The target is the TPM domain-containing protein from Jeotgalibacillus.

Target sequence: MNASGMLRGYASKAMPNDAYFAHVTKTMEKQLKQWDSDYELFVNTTDGYRIAVLLGEKRYASALSVEEWDTLQQNAPFSVDRAIWQQLQEQGLEVKTGFGDYIEKVFGGFMSN

Starting binder sequence: GLSPETVAAIEPLLENMGEHADEYEDLYLAVRYSGDAERALSLFRAVAAEWSPEDRRVAEEFIRKVRRLVREDRAQ

This is the structural model for those sequences.
């Protein structure tokens, strides 16, 4: 884990779940819009952490319970990002090269300690 | 955490951070939400250590500003 991941992890462990969800979804929306400006991202926190991603007629969804979210948020940097992206990818969302090294950090691994 | 006034003072400093914007955002979140701003600043300095000399100078200036604002927040 490089210093960048350590800093992100320090921030995430300190943040309330809802604040971190807002941060992660903002980051994901930035990434989606970079790939195609027609992507739209919608969120709902009424019952767990839910995301809908739309591109024209294509629709993708992600959901994590509060308990799953908190466990992932406390586990490692980018762990919630990876869970969400994996759920979207399983539904056919094309994951491409991202801004900076964001996608590499999400999928390239994480330090467990 | 930090008072709303101190948060409002730090947020404008994040504008136009160029290619390092995400790292500055991570620092801001760590400072805002942790009880130990000095540890967050120390991690950020390690992040910036691989940056160009000019970017390191900008990072050190940012560190000084944030540290001052945090100290002023604690004095209230």
């Amino acid at each position: 884990m490089n210093a960048s991941g350590m800093l992100r992890g320090y921030a995430s462990k300190a943040m309330p779940n809802d604040a971190y969800f807002a941060h992660v979804t903002k980051t994901m929306e930035k990434q989606l819009k970079q790939w195609d400006s027609d992507y739209e991202l919608f969120v709902n926190t009424t019952d767990g952490y839910r995301i809908a991603v739309l591109l024209g007629e294509k629709r993708y969804a992600s959901a994590l319970s509060v308990e799953e979210w908190d466990t992932l948020q406390q586990n490692a940097p980018f762990s919630v990002d990876r869970a969400i992206w994996q759920q979207l990818q399983e539904q056919g969302l094309e994951v491409k090269t991202g801004f900076g090294d964001y996608i590499e950090k999400v999928f390239g691994g994480f330090m467990s300690n | 955490g930090l008072s709303p006034e101190t948060v409002a003072a730090i947020e404008p400093l994040l504008e136009n951070m160029g290619e390092h914007a995400d790292e500055y955002e991570d620092l801001y979140l760590a400072v805002r939400y942790s009880g130990d701003a000095e540890r967050a600043l120390s991690l950020f300095r390690a992040v910036a250590a691989e940056w160009s000399p000019e970017d390191r100078r900008v990072a050190e200036e940012f560190i000084r500003k944030v540290r001052r604002l945090v100290r002023e927040d604690r004095a209230q």

All structures and binding effects here are model predictions, and experiments might show something different.

The first step was A30M/Y33F, on the binder's second helix. A30 sat against target Y10 and A11, and Y33 covered target A14, M15 and P16. The pair was predicted to be strongly destabilizing for binding, so the starting design remained the reference. F33 kept the tyrosine's contacts and M30 reached target L7, but binder S34, A40 and F44 lost their hold on the target. The longer methionine may have wedged the surfaces apart, although the missing hydroxyl could also have mattered.

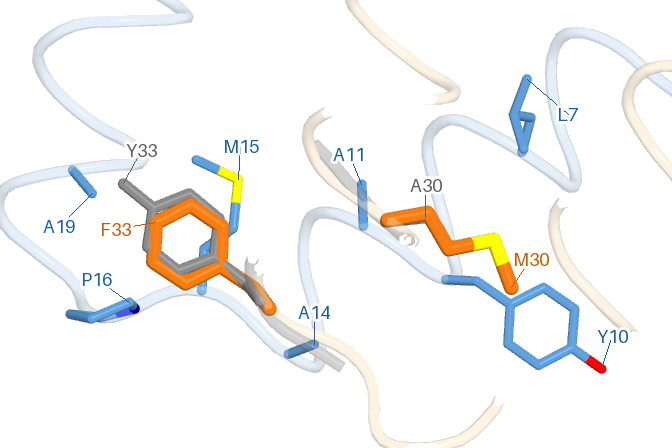
A30M/Y33F beside target L7, Y10, A11, A14, M15 and P16, with old side chains gray, new ones orange and target residues blue. In every panel, a dashed line is a polar contact in that particular model; the text follows the consensus of the predictions, so the two can differ.

Next came S34T, at a serine that leaned on target Y10. The computed effect on binding was favorable, and this became the reference. T34 kept Y10 and also reached target A14, while binder E25 gained a salt bridge to target K26. The added methyl group probably filled a little space on this nonpolar face.

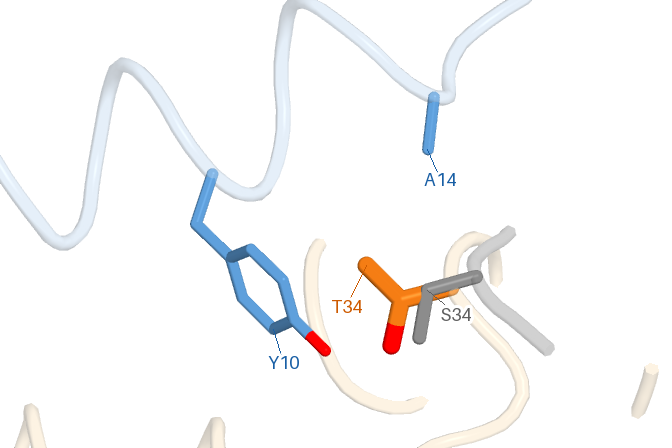
S34T with target Y10 and A14.

L27Q/A30K changed a leucine that grazed target L7 and the alanine facing target Y10 and A11. The mutant was predicted to bind far less avidly than the reference. It could not be placed reliably on the target, so there were no contacts to read. Burying a lysine in an alanine's space would be costly, but the glutamine may have contributed.

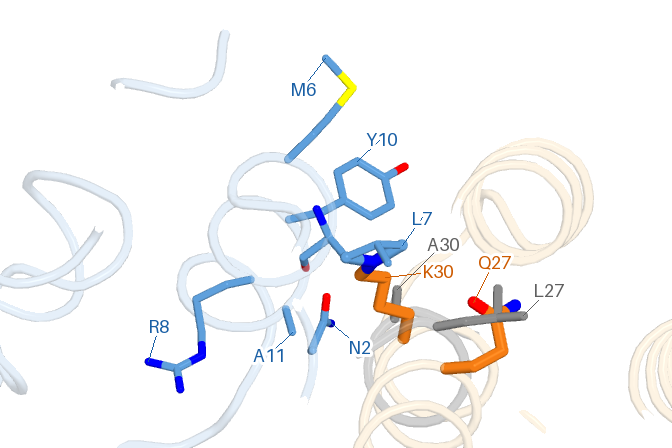
L27Q/A30K near target L7, R8, Y10 and A11.

E23K/E25L/A40V/L43V touched both binding helices. E23 paired with target K105 but lay near the like-charged D101, and E25 met target H23 and K26. On the third helix, A40 touched target Y10, and L43 touched M6, L7 and Y10. The set was predicted to be neutral for binding and was not kept. K23 bridged to target D101 and touched L7, and V40 held Y10, but L25 gave up its salt bridge and V43 fell short of Y10. Gains and losses may have cancelled.

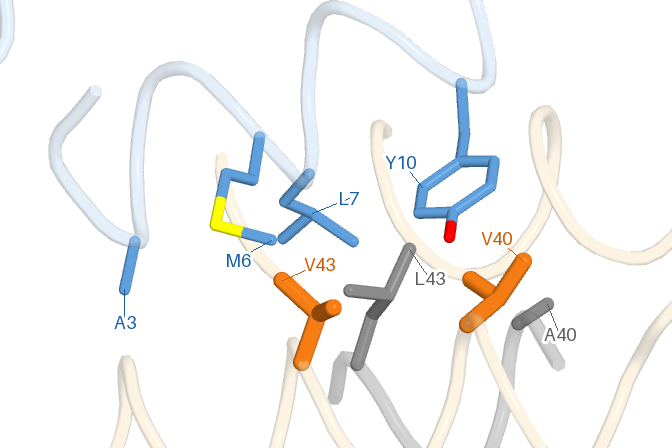
A40V and L43V with target A3, M6, L7 and Y10.

In E25K/A40E/A46Y/V47M, the first two edits replaced the partners of target K26 and Y10. A46 skimmed target A3, and V47 rested on target A3, S4 and L7. The modelled effect was severely detrimental, and no dependable binding arrangement emerged. A lysine facing a lysine, an acid on a nonpolar patch and added bulk near target A3 were all plausible causes.

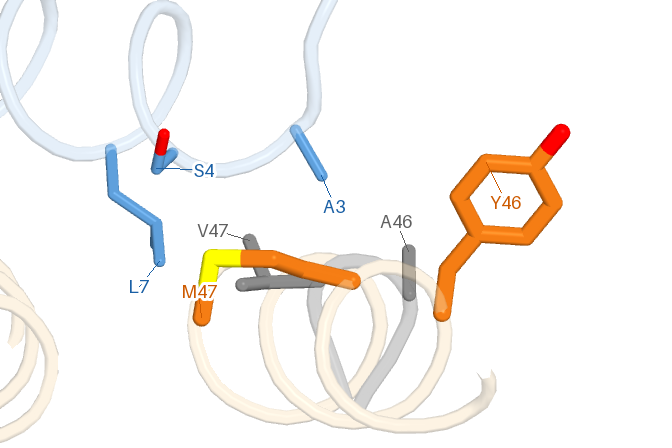
A46Y and V47M near target A3, S4 and L7.

The following step was E23D/L41F/A46E/E72A. E23 lay between target D101 and K105, A46 just reached target A3, and L41 and E72 had no lasting contact. This mutant was expected to bind more avidly, and it became the reference with all four edits. D23 formed a hydrogen bond to target S4 in place of the glutamate's charge interactions, E46 brushed target A3 and M6, and F41 and A72 stayed off the interface. The shorter acid was the most visible change, but it was never tested alone.

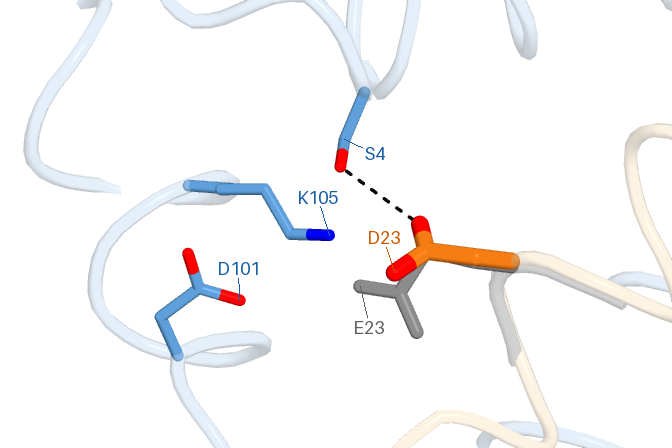
E23D with target S4, D101 and K105.

L29R/A30Y replaced the leucine lying against target M15 and H23, together with the alanine next to it. The prediction was strongly destabilizing for binding. R29 made a hydrogen bond to target S12 but came close to the positive R8. Y30 touched target L7, Y10 and A11, while binder T34 and R39 lost Y10. Repulsion and crowding probably outweighed the new contacts.

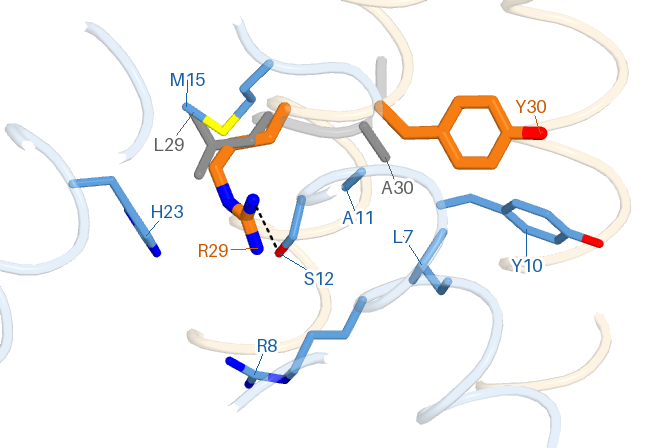
L29R/A30Y among target L7, R8, Y10, A11, S12, M15 and H23.

R74E reversed a charge on the binder's fourth helix, where the arginine had no regular target partner. Its predicted effect was neutral, and the reference stood. The glutamate found no partner either, presumably being too distant for its charge to matter.

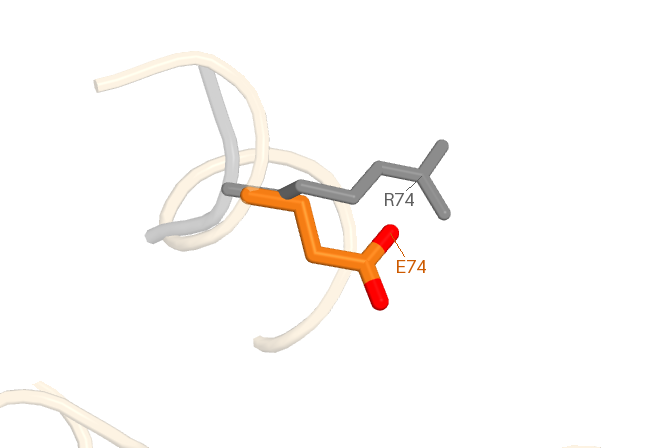
R74E, with no target residue near enough to draw.

D26W/L27K/A30I/F44K centered on target L7. D26 lay against it and R8, L27 grazed it, F44 rested on it, and A30 faced the nearby Y10 and A11. The mutant was computed to bind far less avidly than the reference, with no trustworthy placement on the target. Surrounding a leucine with lysines while enlarging two closely fitted residues probably spoiled the patch, and may have disturbed the binder's own packing.

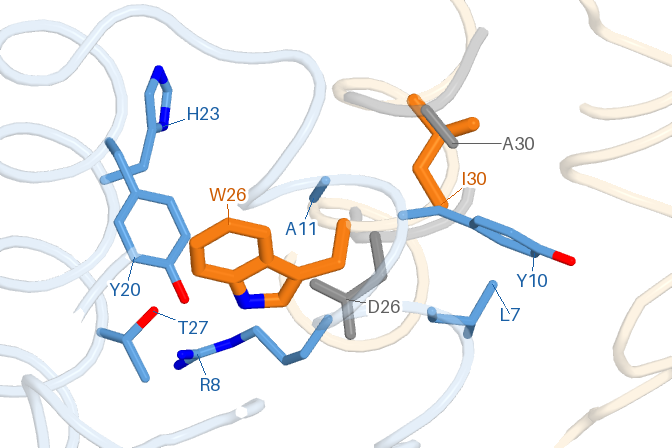
D26W and A30I near target L7, R8, Y10, A11 and H23.

R39K/R74E combined the same remote charge reversal with an edit to the arginine lying against target Y10. The pair was predicted to be neutral for binding and was not adopted. K39 still touched Y10, suggesting that either long basic side chain could serve there.

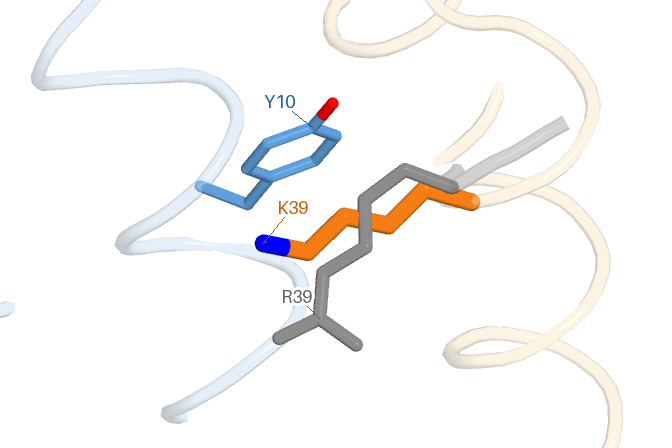
R39K beside target Y10.

L27V/L29I put beta-branched residues in place of two leucines, one at the edge of target L7 and one against target M15 and H23. The computed effect was detrimental. V27 sat more firmly on L7 and I29 added target A11, while binder D22 moved from target K30 toward D101, Y102 and K105, and binder E25 lost H23. These contacts did not clearly explain the decline.

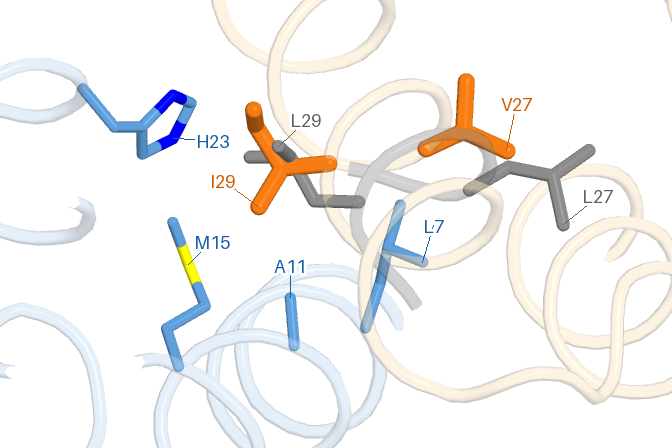
L27V/L29I with target L7, A11, M15 and H23.

D22N/A30L/Y33M/V47A ran the length of the interface. D22 had a salt bridge to target K30, A30 faced target Y10 and A11, Y33 covered A14, M15 and P16, and V47 touched A3 and L7. The mutant was expected to bind much less avidly. N22 traded the bridge for contact with target Y102, M33 retained only M15, and A47 made only glancing contacts. L30 reached target L7, but binder T34 lost Y10. The edits seemed to add bulk where space was tight and remove it where it was useful.

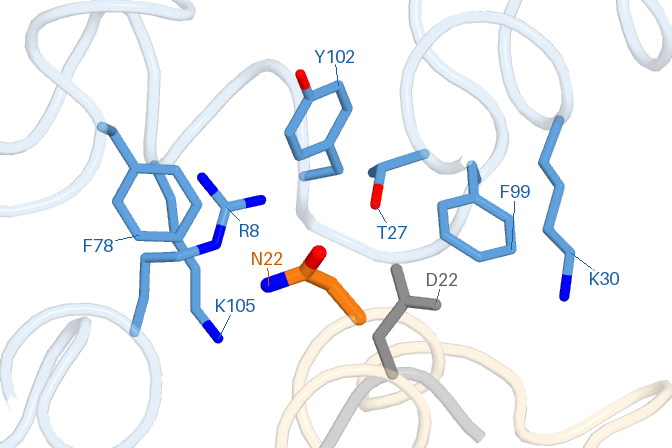
D22N with target K30, F99, Y102 and K105.

Y33A then removed the ring over target A14, M15 and P16, with no other edit. This was predicted to be strongly destabilizing for binding. The alanine only brushed target A11, A14 and M15, and farther along the helix binder D23 lost its hydrogen bond to target S4. The ring therefore appeared to be an anchor, supplying a broad surface that a methyl group could not replace.

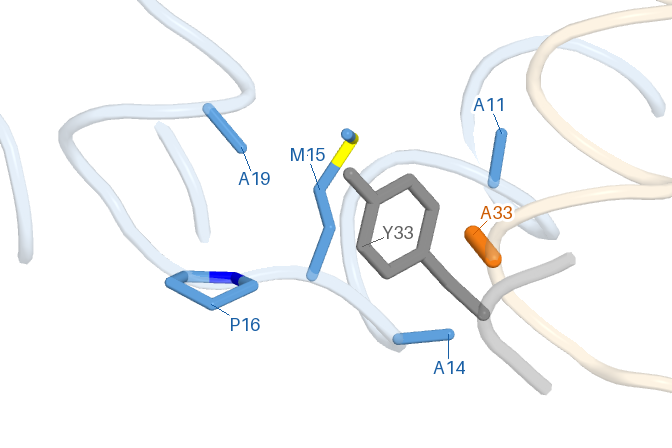
Y33A with target A11, A14, M15, P16 and A19.

A30I/Y33E/L43A/E46D altered the alanine facing target Y10 and A11, that same tyrosine, the leucine on target L7 and Y10, and a glutamate skirting target A3 and M6. The modelled effect was severely detrimental, leaving no credible bound arrangement. Losing the ring could have been enough, given Y33A, and an acid in its place and a shortened residue 43 were unlikely to help.

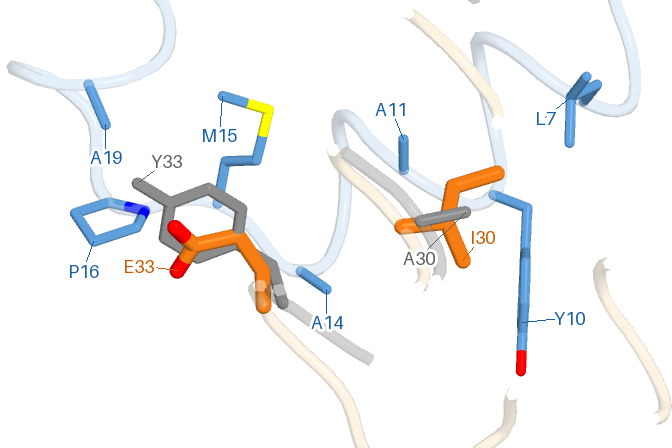
A30I and Y33E overlaid on the reference's pose, near target Y10, A11, A14, M15 and P16.

E61D shortened an acid on the fourth helix that had no persistent contact with the target. The mutant was predicted to bind about as well as the reference, which stayed in place. D61 also remained clear of the target, so little change was to be expected.

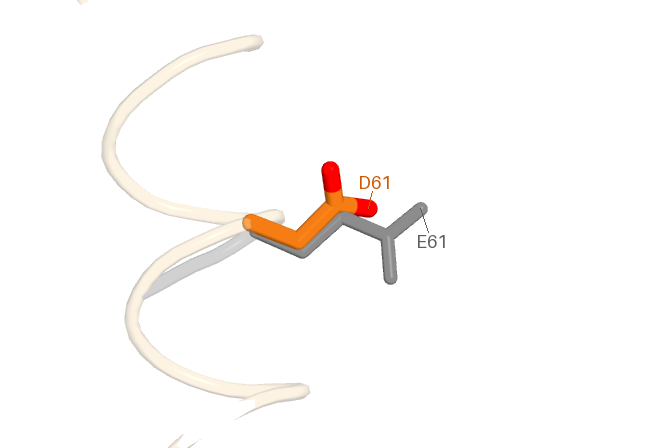
E61D, with no target residue within drawing range.

L29V/A40F shrank the residue against target M15 and H23 and enlarged an alanine that by now only grazed target L7 and Y10. The pair was predicted to be stabilizing for binding and became the reference. V29 kept the leucine's partners, and F40 settled against both L7 and Y10. Binder E19 gained target G100, and binder D22 left K30 for Y102 and the like-charged D101, while binder A30 and E25 lost Y10 and H23, respectively. The phenylalanine plausibly filled spare room, although neither edit was tested alone.

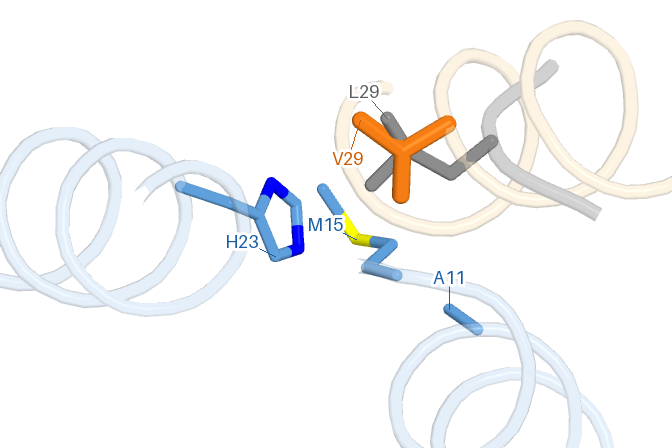
L29V with target A11, M15 and H23.

V47Q replaced the third-helix valine resting on target A3. The computed effect was strongly detrimental. Q47 touched target S4 instead, binder L43 also lost A3, and binder Y33 lost A14, though binder E25 gained a salt bridge to K26. A longer, polar side chain probably could not seat this end of the helix as a compact nonpolar one did.

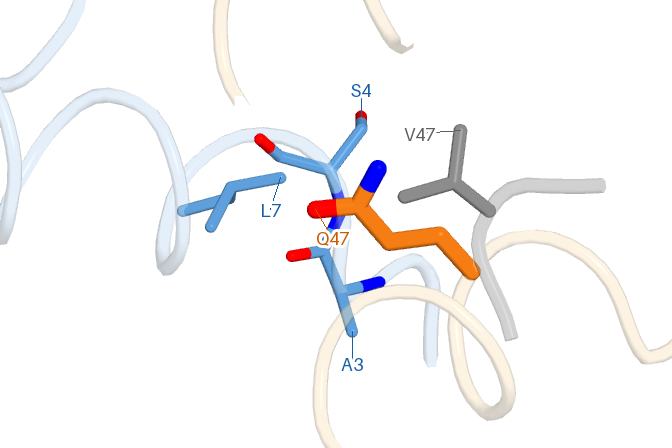
V47Q with target A3, S4 and L7.

In L14E/E19Q/E25D/A30V, the old L14 grazed target K30, the loop residue E19 touched target G100, E25 met K26 and bridged to K30, and A30 lightly touched L7 and A11. The mutant was expected to bind far less avidly than the reference. E14 found no steady partner, Q19 made a backbone hydrogen bond to G100, and D25 kept only the bridge. V30 pressed on target L7, Y10 and A11, while binder F40 lost L7 and Y33 lost A14. Even a valine may have displaced its neighbors, but the other edits could share the blame.

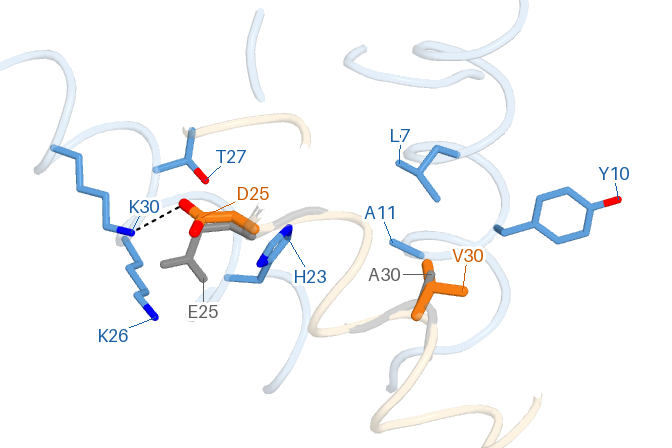
E25D and A30V with target L7, Y10, A11, K26 and K30.

E19Q/E25Q/V29Y/A30V revisited the residues facing target G100, K26 and K30, M15 and H23, and L7 and A11, in that order. The set was predicted to be destabilizing for binding and was not kept. Q19 only skimmed target F99 and G100, and Q25 exchanged its salt bridge for contact with H23 and a hydrogen bond to T27. Y29 reached nothing beyond the valine's partners, V30 lay against target Y10 and A11, and binder Y33 lost A19. Lost charge pairing and added bulk were both reasonable explanations.

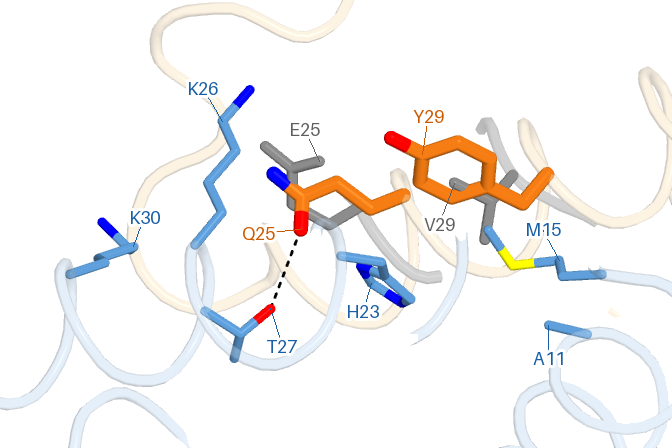
E25Q and V29Y with target M15, H23, K26, T27 and K30.

The best design overall was the reference established by L29V/A40F. It carried E23D/L29V/S34T/A40F/L41F/A46E/E72A and was predicted to bind far better than the start, with a confidently modelled interface.

Final binder sequence: GLSPETVAAIEPLLENMGEHADDYEDLYVAVRYTGDAERFFSLFREVAAEWSPEDRRVAEEFIRKVRRLVRADRAQ

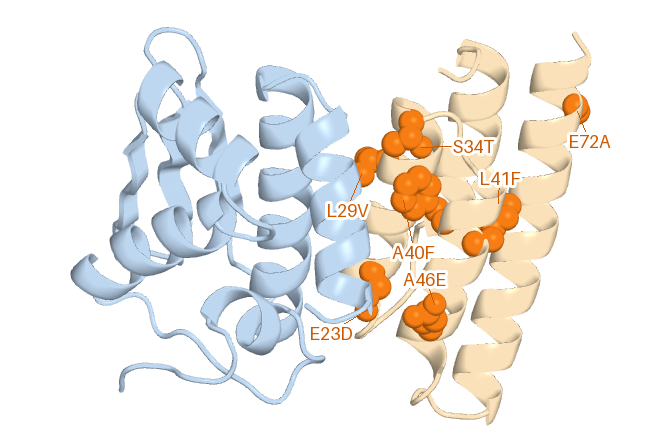
The final complex, with the target pale blue, the binder pale orange and side chains that differ from the start as orange spheres.

Taken together, the predictions favored a close nonpolar fit along the target face running from A3 to P16. On the binder, that meant tyrosine at 33 over target A14, M15, P16 and A19, a compact nonpolar residue at 47 against A3, and leucine or perhaps valine at 43 on M6 and L7. Threonine was preferred to serine at 34, and arginine or lysine at 39 could lie against target Y10. Phenylalanine at 40 against L7 and Y10 and valine at 29 against M15 and H23 were favored as a pair.

At the polar edge, the best model placed acids opposite the target's basic residues: binder D22 and D23 with K105, E25 with K30, and D26 with R8. D23 and D26 also made hydrogen bonds to target S4 and H23. These pairings shifted between models and seemed more forgiving than the nonpolar center, and the nearby target D101 was tolerated.

The predictions argued against removing the ring at binder position 33, putting glutamine at 47 or bringing charges into the patch around target L7 and Y10. They also favored keeping alanine at binder position 30, since every variant with a larger residue there fared worse, although always alongside other edits. Edits confined to the fourth helix offered no predicted gain.